Recognition of a strand edge in CcmE by a minibinder

An exposed β-strand offers backbone hydrogen bonds to a partner, but water can supply these too. A binder must therefore also fit the side chains around the strand. At this site on the cytochrome c maturation protein CcmE, that means matching a patch of valines and a tyrosine bordered by charged and polar groups.

The target sequence is: MSSNKKVQVKGEWIKEKESTFDVSKSQFTFYMKDDNDQEVKVVYDGAKPNNFEIADAIVIKGRYQDGYFHANEILTKCPSKYEGTSETVKKTL

The starting binder, of 66 residues, is: SEMDAFIRAIENRDEAEFAKYPPHVAADMRAAAELAGQGKTATVPFPLKNGRYLNPTIDFGDDDDQ

The two are predicted to dock like this:
Amino acid sequence: MSSNKKVQVKGEWIKEKESTFDVSKSQFTFYMKDDNDQEVKVVYDGAKPNNFEIADAIVIKGRYQDGYFHANEILTKCPSKYEGTSETVKKTL
Amino acid sequence: SEMDAFIRAIENRDEAEFAKYPPHVAADMRAAAELAGQGKTATVPFPLKNGRYLNPTIDFGDDDDQ
């Protein structure tokens, strides 16, 4: 039986690595490093969030499986010079 | 998935599964099992195949909460 516990990883987007959007699956694939400097591939069930490129930090929620973190939620934390904007992006399917 | 098995081992306090991990990881899993029994969150190093660790936070709270 698979667990229903919620798992999250906090970290930073790695802009220097490839990111892609798969139109057929509506999935955004990117790389981030967690707060332990561990790189992880992320597959998110949605489009790249609007504030993703300016965010100081991101939190992804989902499950690590098959060599990547499958995320159904991304939280972004924006720099204070953008008036402390924080946004939650959820899968709406 | 490997993470699902990792979480289930913690929830069930499965010492046989803990023994499959390095001693320092097993110790952290046992500490997380105490938190899981209280329905709390725990940050537990999750070993990757490359010999490194992801640092996830797991919420063991009951999804039936009102």
């Amino acid at each position: 039986m698979s667990s229903n516990k919620k798992v999250q990883v906090k970290g930073e987007w790695i802009k220097e690595k490839e990111s892609t959007f798969d139109v057929s699956k509506s999935q955004f694939t990117f790389y981030m490093k967690d707060d332990n400097d561990q790189e992880v591939k992320v597959v998110y069930d949605g489009a790249k969030p609007n504030n993703f490129e300016i965010a100081d930090a991101i939190v992804i929620k989902g499950r690590y499986q098959d060599g990547y973190f499958h995320a159904n939620e991304i939280l972004t934390k924006c720099p204070s010079k953008y008036e402390g904007t924080s946004e939650t992006v959820k899968k709406t399917l | 998935s490997e993470m699902d098995a990792f979480i289930r081992a913690i929830e069930n306090r499965d010492e046989a599964e803990f023994a499959k991990y390095p001693p320092h990881v097993a110790a952290d899993m046992r500490a997380a099992a105490e938190l899981a029994g209280q329905g709390k969150t725990a940050t537990v190093p999750f070993p990757l195949k490359n010999g490194r660790y992801l640092n996830p936070t797991i919420d063991f709270g009951d999804d039936d909460d009102q």

All structures and effects described here are model predictions, and none has been tested by experiment.

The binder's second strand runs along the target, with Thr57 and Asp59 pairing with the backbones of target Gln8 and Lys6. Its first helix lies against target Lys5, Val7, Arg63 and Tyr64, and its first strand meets target Gln38 and Tyr64. Each mutant is made from the best design so far, called the reference, and is compared with it.

L48A shortens a first-strand leucine that rests against target Gln38 and Tyr64. According to the prediction, the mutation makes the binder worse at holding the target, and it is dropped. Alanine still touches Tyr64 but misses Gln38, and binder Leu54 loses target Val9. The leucine's reach probably helps fill this corner of the interface.

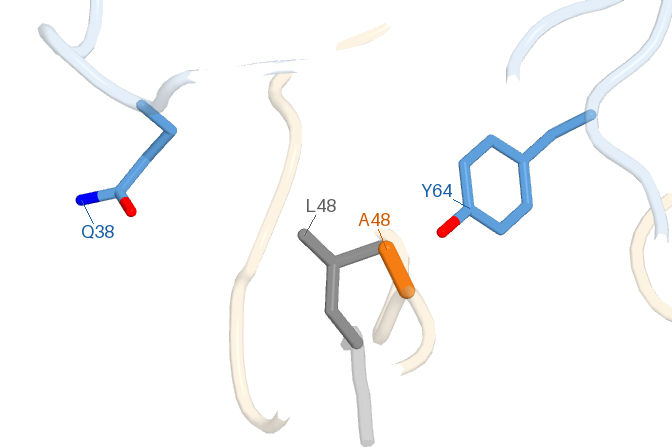
L48A beside target Gln38 and Tyr64, with the old side chain gray, the new one orange and target residues blue. In every panel, a dashed line is a polar contact in that particular model; only those that persist from model to model count as bonds in the text.

S1V, D4E and E11R alter the amino terminus and first helix. Binder Ser1 grazes target Tyr64 and Gln65, while Asp4 and Glu11 form salt bridges to target Arg63 and Lys5, respectively. In the model the set seems to hurt binding, so the reference stands. Val1 has no lasting contact, Glu4 trades its salt bridge for a hydrogen bond to target Asn4, and Arg11 brings a positive charge near Lys5. Repulsion is a plausible cost, though it is not isolated here.

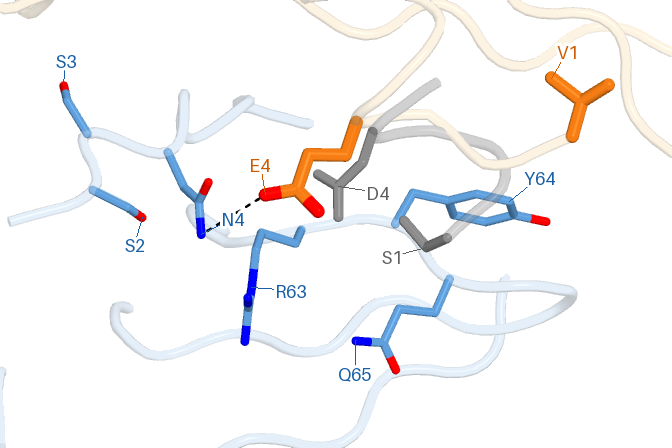
D4E and S1V, with target Asn4, Arg63, Tyr64 and Gln65.

F46E puts a carboxylate in place of a first-strand phenyl ring that lies against target Tyr64. Its effect is to lower predicted affinity sharply, and it is discarded. The mutant cannot be placed reliably on the target. A charged group is costly to strip of water and is probably a poor cover for the tyrosine ring.

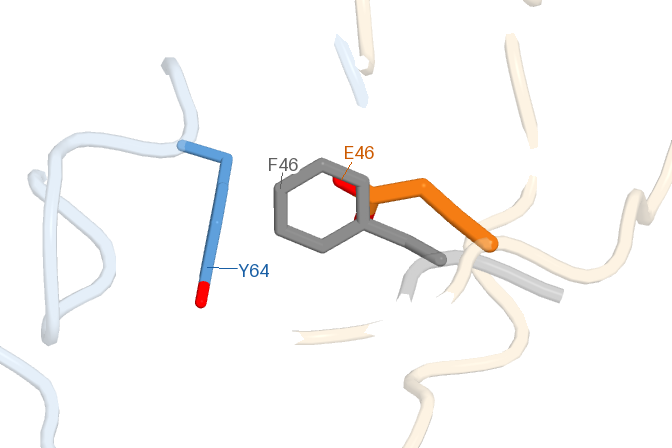
F46E beside target Tyr64.

Y53L, L54R and F60W change the second strand and the following loop. Binder Tyr53 brushes target Asp34, Asn36 and Gln38, Leu54 nestles among target Val9, Asp34, Val40 and Tyr64, and Phe60 meets target Lys5. With the reference as the baseline, computed affinity falls steeply, and none is kept. No dependable bound arrangement emerges. Arginine in the largely nonpolar seat of Leu54 is a likely cause, but the others may contribute.

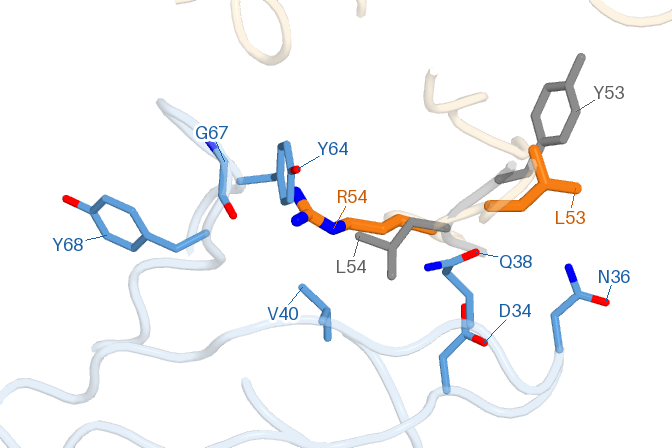
L54R and Y53L laid onto the reference pose, near target Asp34, Asn36, Gln38, Val40 and Tyr64.

M29Y replaces a third-helix methionine that has no persistent contact with the target. The prediction is that the binder now holds the target better, and this mutant becomes the reference. Tyr29 also stays off the interface. Elsewhere, binder Asp4 gains contact with target Ser3, and Leu54 loses target Tyr64. These shifts do not explain the gain, which might arise within the binder's own fold.

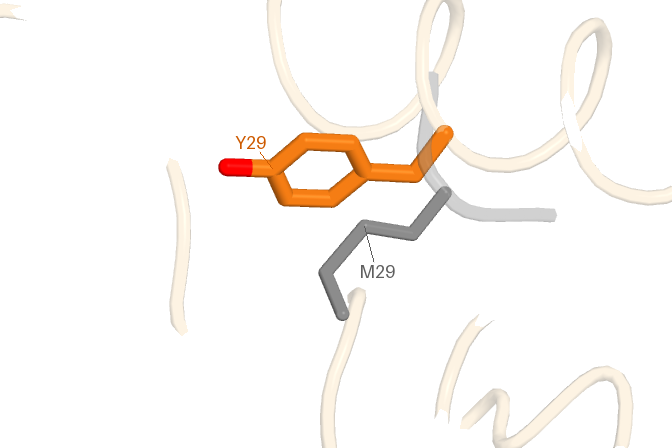
M29Y, with no target residue close enough to be drawn.

I58K introduces lysine where a second-strand isoleucine leans on target Val7. It seems to hurt modelled binding severely and is not kept. The complex has no well-defined geometry, perhaps because a flexible, charged chain cannot replace hydrocarbon packing beside the paired strands, especially near the positive Lys5 and Lys6 of the target.

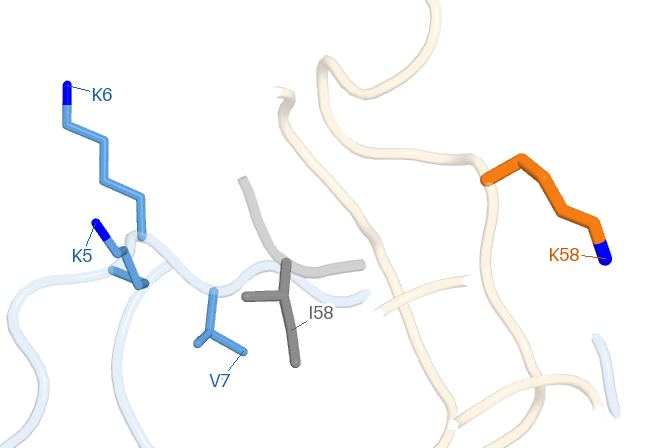
I58K laid onto the reference pose, with target Lys5, Lys6 and Val7.

R8K, Y53R and I58V come together. Binder Arg8 touches target Met1, Tyr53 skims the surface around target Asn36, and Ile58 covers target Val7. The combination lowers predicted affinity and is set aside. Lys8 only grazes target Ser2, Arg53 makes a backbone hydrogen bond to Asn36, and Val58 touches target Lys5 and Val7. The lost Met1 contact or valine's smaller bulk may matter, but the contacts do not settle it.

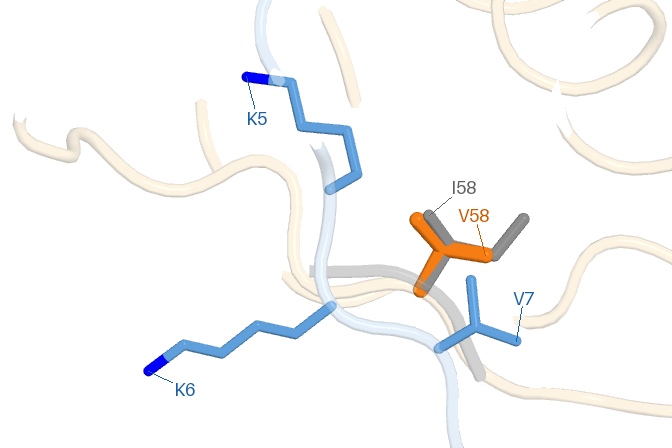
I58V with target Lys5, Lys6 and Val7.

E11N, F60Y and D63S affect the glutamate paired with target Lys5, a loop phenylalanine now just brushing that lysine, and a loop aspartate hydrogen-bonded to target Asn4. Relative to the reference, expected affinity drops, and the set is abandoned. Tyr60 settles against Lys5, but Asn11 and Ser63 disengage, and binder Ile7 loses target Ser3 and Lys5. These losses probably outweigh the added ring contact.

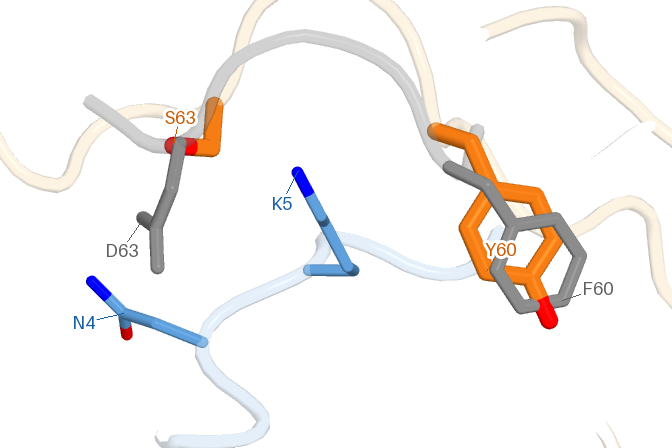
D63S and F60Y with target Asn4 and Lys5.

L54F enlarges the second-strand leucine, which in this reference touches target Asp34 and Val40. According to the prediction, the binder holds the target less well, so leucine stays. The ring reaches target Val9, Gln38, Val40 and Tyr64, yet binder Met3, Ile7 and Ile58 lose target Arg63, Ser3 and Val7, respectively. The bulkier residue appears to gain local contact at the expense of the wider fit.

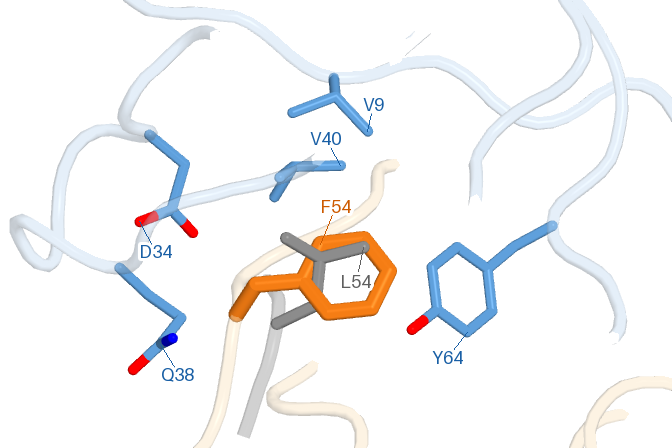
L54F among target Val9, Asp34, Gln38, Val40 and Tyr64.

D4E and T57D are next combined with L54F. Binder Asp4 touches target Ser2 and Ser3 and pairs with Arg63, Thr57 bonds to the backbone of target Gln8, and Leu54 sits as before. The trio seems to hurt predicted binding greatly and is rejected. Glu4 loses the salt bridge, Phe54 repeats its broader contacts, and Asp57 keeps the backbone bond. Since L54F alone costs less, the other mutations probably add to the damage; aspartate is generally a poorer strand former than threonine.

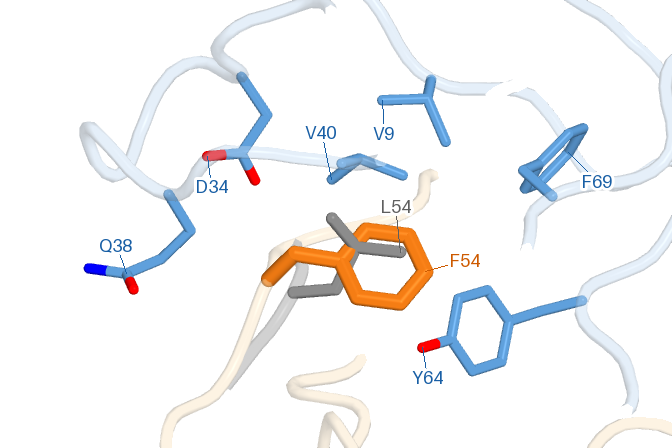
L54F in the triple mutant, with target Val9, Gln38, Val40, Tyr64 and Phe69.

F46W enlarges the binder ring that rests on target Tyr64. This lowers computed affinity, and phenylalanine is retained. Tryptophan still meets Tyr64, but binder Glu11 loses its salt bridge to target Lys5, and Asp59 its backbone bond to target Lys6. The larger ring may nudge the binder out of alignment.

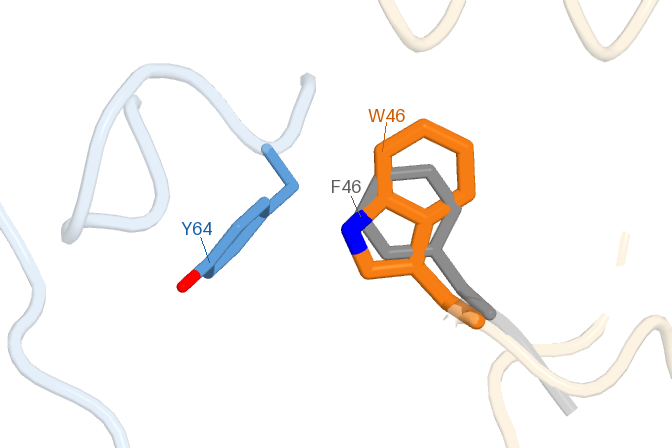
F46W beside target Tyr64.

D4Y, R8G and D65E replace the aspartate paired with target Arg63, the arginine against target Met1, and a tail aspartate with no regular partner. Against the reference, predicted affinity declines, and none is carried forward. Tyr4 hydrogen-bonds to Arg63, while Gly8 and Glu65 make no lasting contact. Losing a charge pair and putting flexible glycine in a helix are both plausible costs.

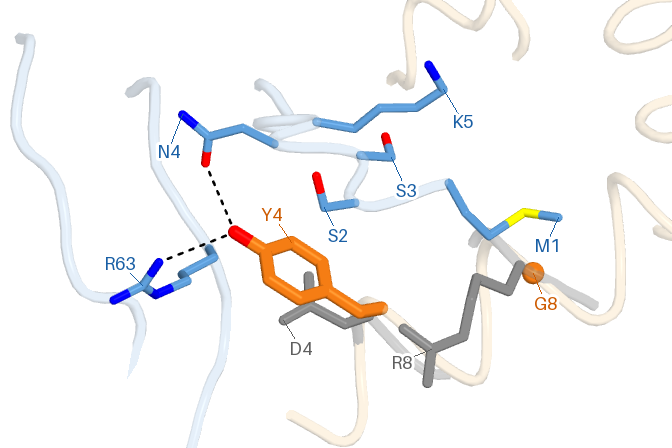
D4Y and R8G with target Met1, Ser2, Ser3 and Arg63.

L48N puts a polar residue of similar size in place of the leucine against target Gln38 and Tyr64. The prediction gives the binder a poorer hold, and the reference is unchanged. Asn48 hydrogen-bonds to Gln38 but leaves Tyr64. Taken with L48A, this suggests that the position needs a nonpolar chain long enough to span both.

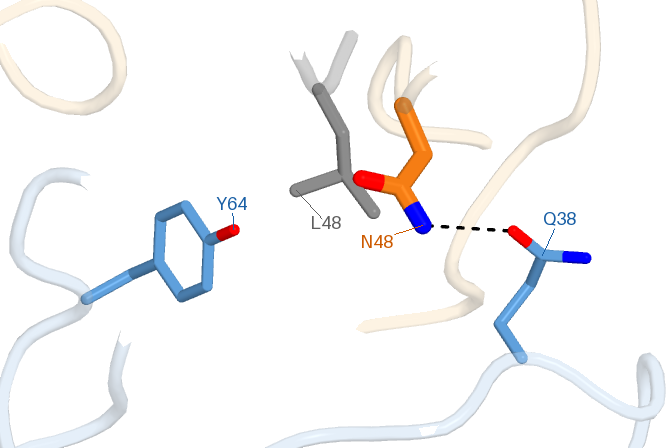
L48N with target Gln38 and Tyr64.

D65Q removes a charge from the binder's tail, where Asp65 has no stable partner on the target. In the model it seems binding-neutral, and the reference stays. Glutamine is equally unengaged, which probably accounts for the indifference.

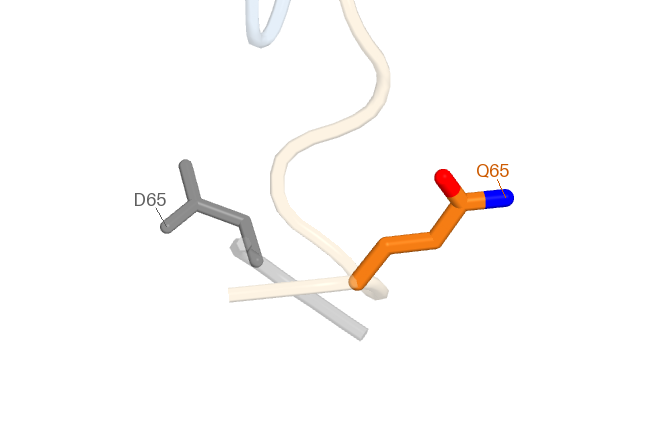
D65Q, with the old binder laid onto the new pose and no target residue near enough to draw.

L54R, G61W and D65S change the leucine against target Asp34 and Val40, a loop glycine that grazes target Lys5, and the free tail aspartate. Together they lower predicted affinity drastically and are discarded. The binder's placement becomes uncertain. Both mutants containing Arg54 behave this way, which casts suspicion on that charge, although neither isolates it.

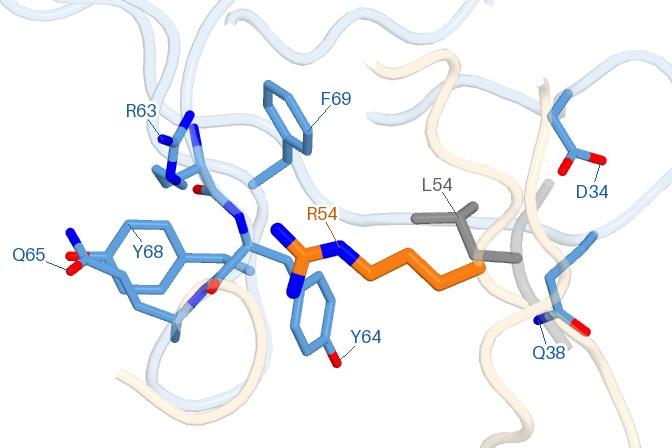
L54R laid onto the reference pose, with target Asp34, Gln38, Tyr64 and Phe69.

F46I exchanges the ring on target Tyr64 for a branched aliphatic chain. With the reference as the baseline, modelled affinity is much lower, so the ring stays. Isoleucine scarcely reaches Tyr64, and binder Asp59 loses its backbone bond to target Lys6. With glutamate and tryptophan also disfavored, the position seems to need phenylalanine's size and flat shape as well as its nonpolar character.

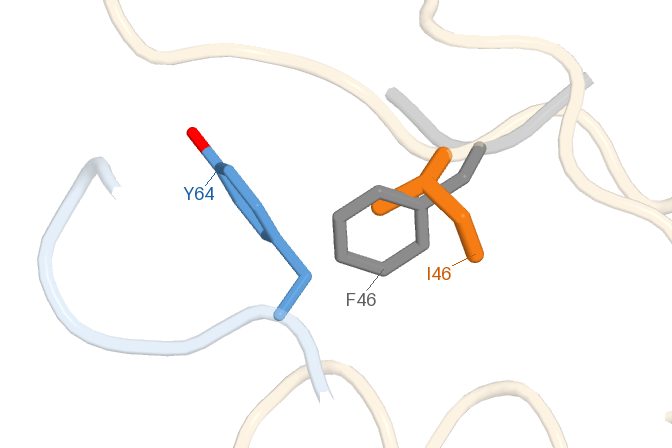
F46I beside target Tyr64.

D65I makes the unengaged tail aspartate hydrophobic. According to the prediction, the binder is about as good at holding the target as before, and the mutation is not adopted. Ile65 finds no partner either, consistent with a position outside the interface.

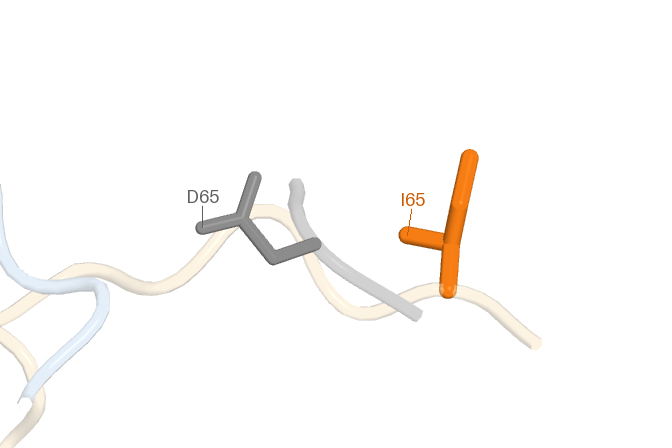
D65I, with the old binder laid onto the new pose and no target residue within drawing range.

M3T, D4E and N55V involve the first helix and second strand. Binder Met3 spans target Val7, Arg63 and Tyr64, Asp4 pairs with Arg63, and Asn55 touches target Asn36 and makes a backbone hydrogen bond to target Asp34. The set seems to hurt computed binding badly and is dropped. Glu4 keeps the salt bridge and Val55 the backbone bond. Thr3 hydrogen-bonds to the Tyr64 backbone but no longer covers Val7 or Tyr64, a loss of nonpolar contact that may be part of the cause.

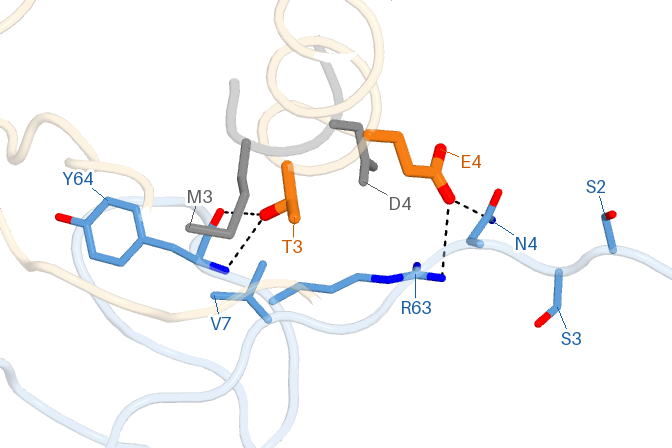
M3T and D4E with target Ser3, Val7, Arg63 and Tyr64.

N50E, P56I and D59A alter a loop asparagine that brushes target Gln38, a second-strand proline in faint contact with target Val7, Gln8 and Val9, and the aspartate bonded to the backbone of target Lys6. Their effect is to raise predicted affinity, and the mutant becomes the reference. Glu50 is free of the target, Ile56 rests on Val7, and Ala59 keeps the backbone bond. Binder Asn55 regains a hydrogen bond to target Asp35, while Thr57 and Phe60 settle against target Gln8 and Lys5. Isoleucine suits a strand better than proline and may improve the pairing, but the credit belongs to the set.

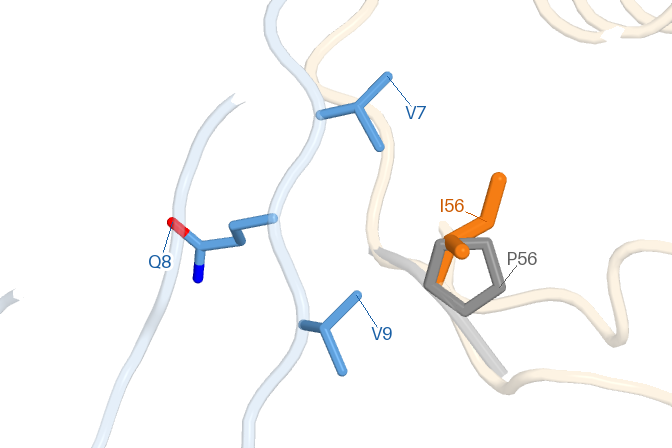
P56I with target Val7, Gln8 and Val9.

The best design carries M29Y, N50E, P56I and D59A. It is predicted to bind far better than the starting binder, with a confidently modelled interface.

Its sequence is: SEMDAFIRAIENRDEAEFAKYPPHVAADYRAAAELAGQGKTATVPFPLKEGRYLNITIAFGDDDDQ

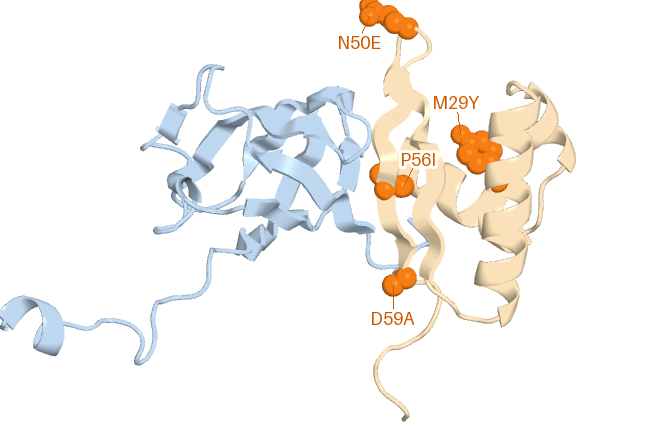
The final complex, with the target pale blue, the binder pale orange and side chains that differ from the start as orange spheres.

The predictions favor a binder whose strand pairs with the backbone of target Lys6 and Gln8 and is flanked by closely fitted nonpolar side chains. Single mutations give the clearest evidence: phenylalanine at binder position 46 against target Tyr64, leucine at 48 across target Gln38 and Tyr64, leucine at 54 beside target Val9 and Val40, and isoleucine at 58 on target Val7. Combined mutations suggest, less firmly, methionine at 3 and isoleucine at 56 around that same valine, with aspartate at 4 and glutamate at 11 facing target Arg63 and Lys5. Away from the interface, tyrosine is favored at binder position 29, while position 65 tolerates varied chemistry.

The changes to avoid, on these predictions, are charges at binder positions 46 and 58 and probably 54, larger rings at 46 or 54, loss of the ring at 46, and a short or polar residue at 48. An added contact or hydrogen bond is not expected to pay if it disturbs the packing already in place.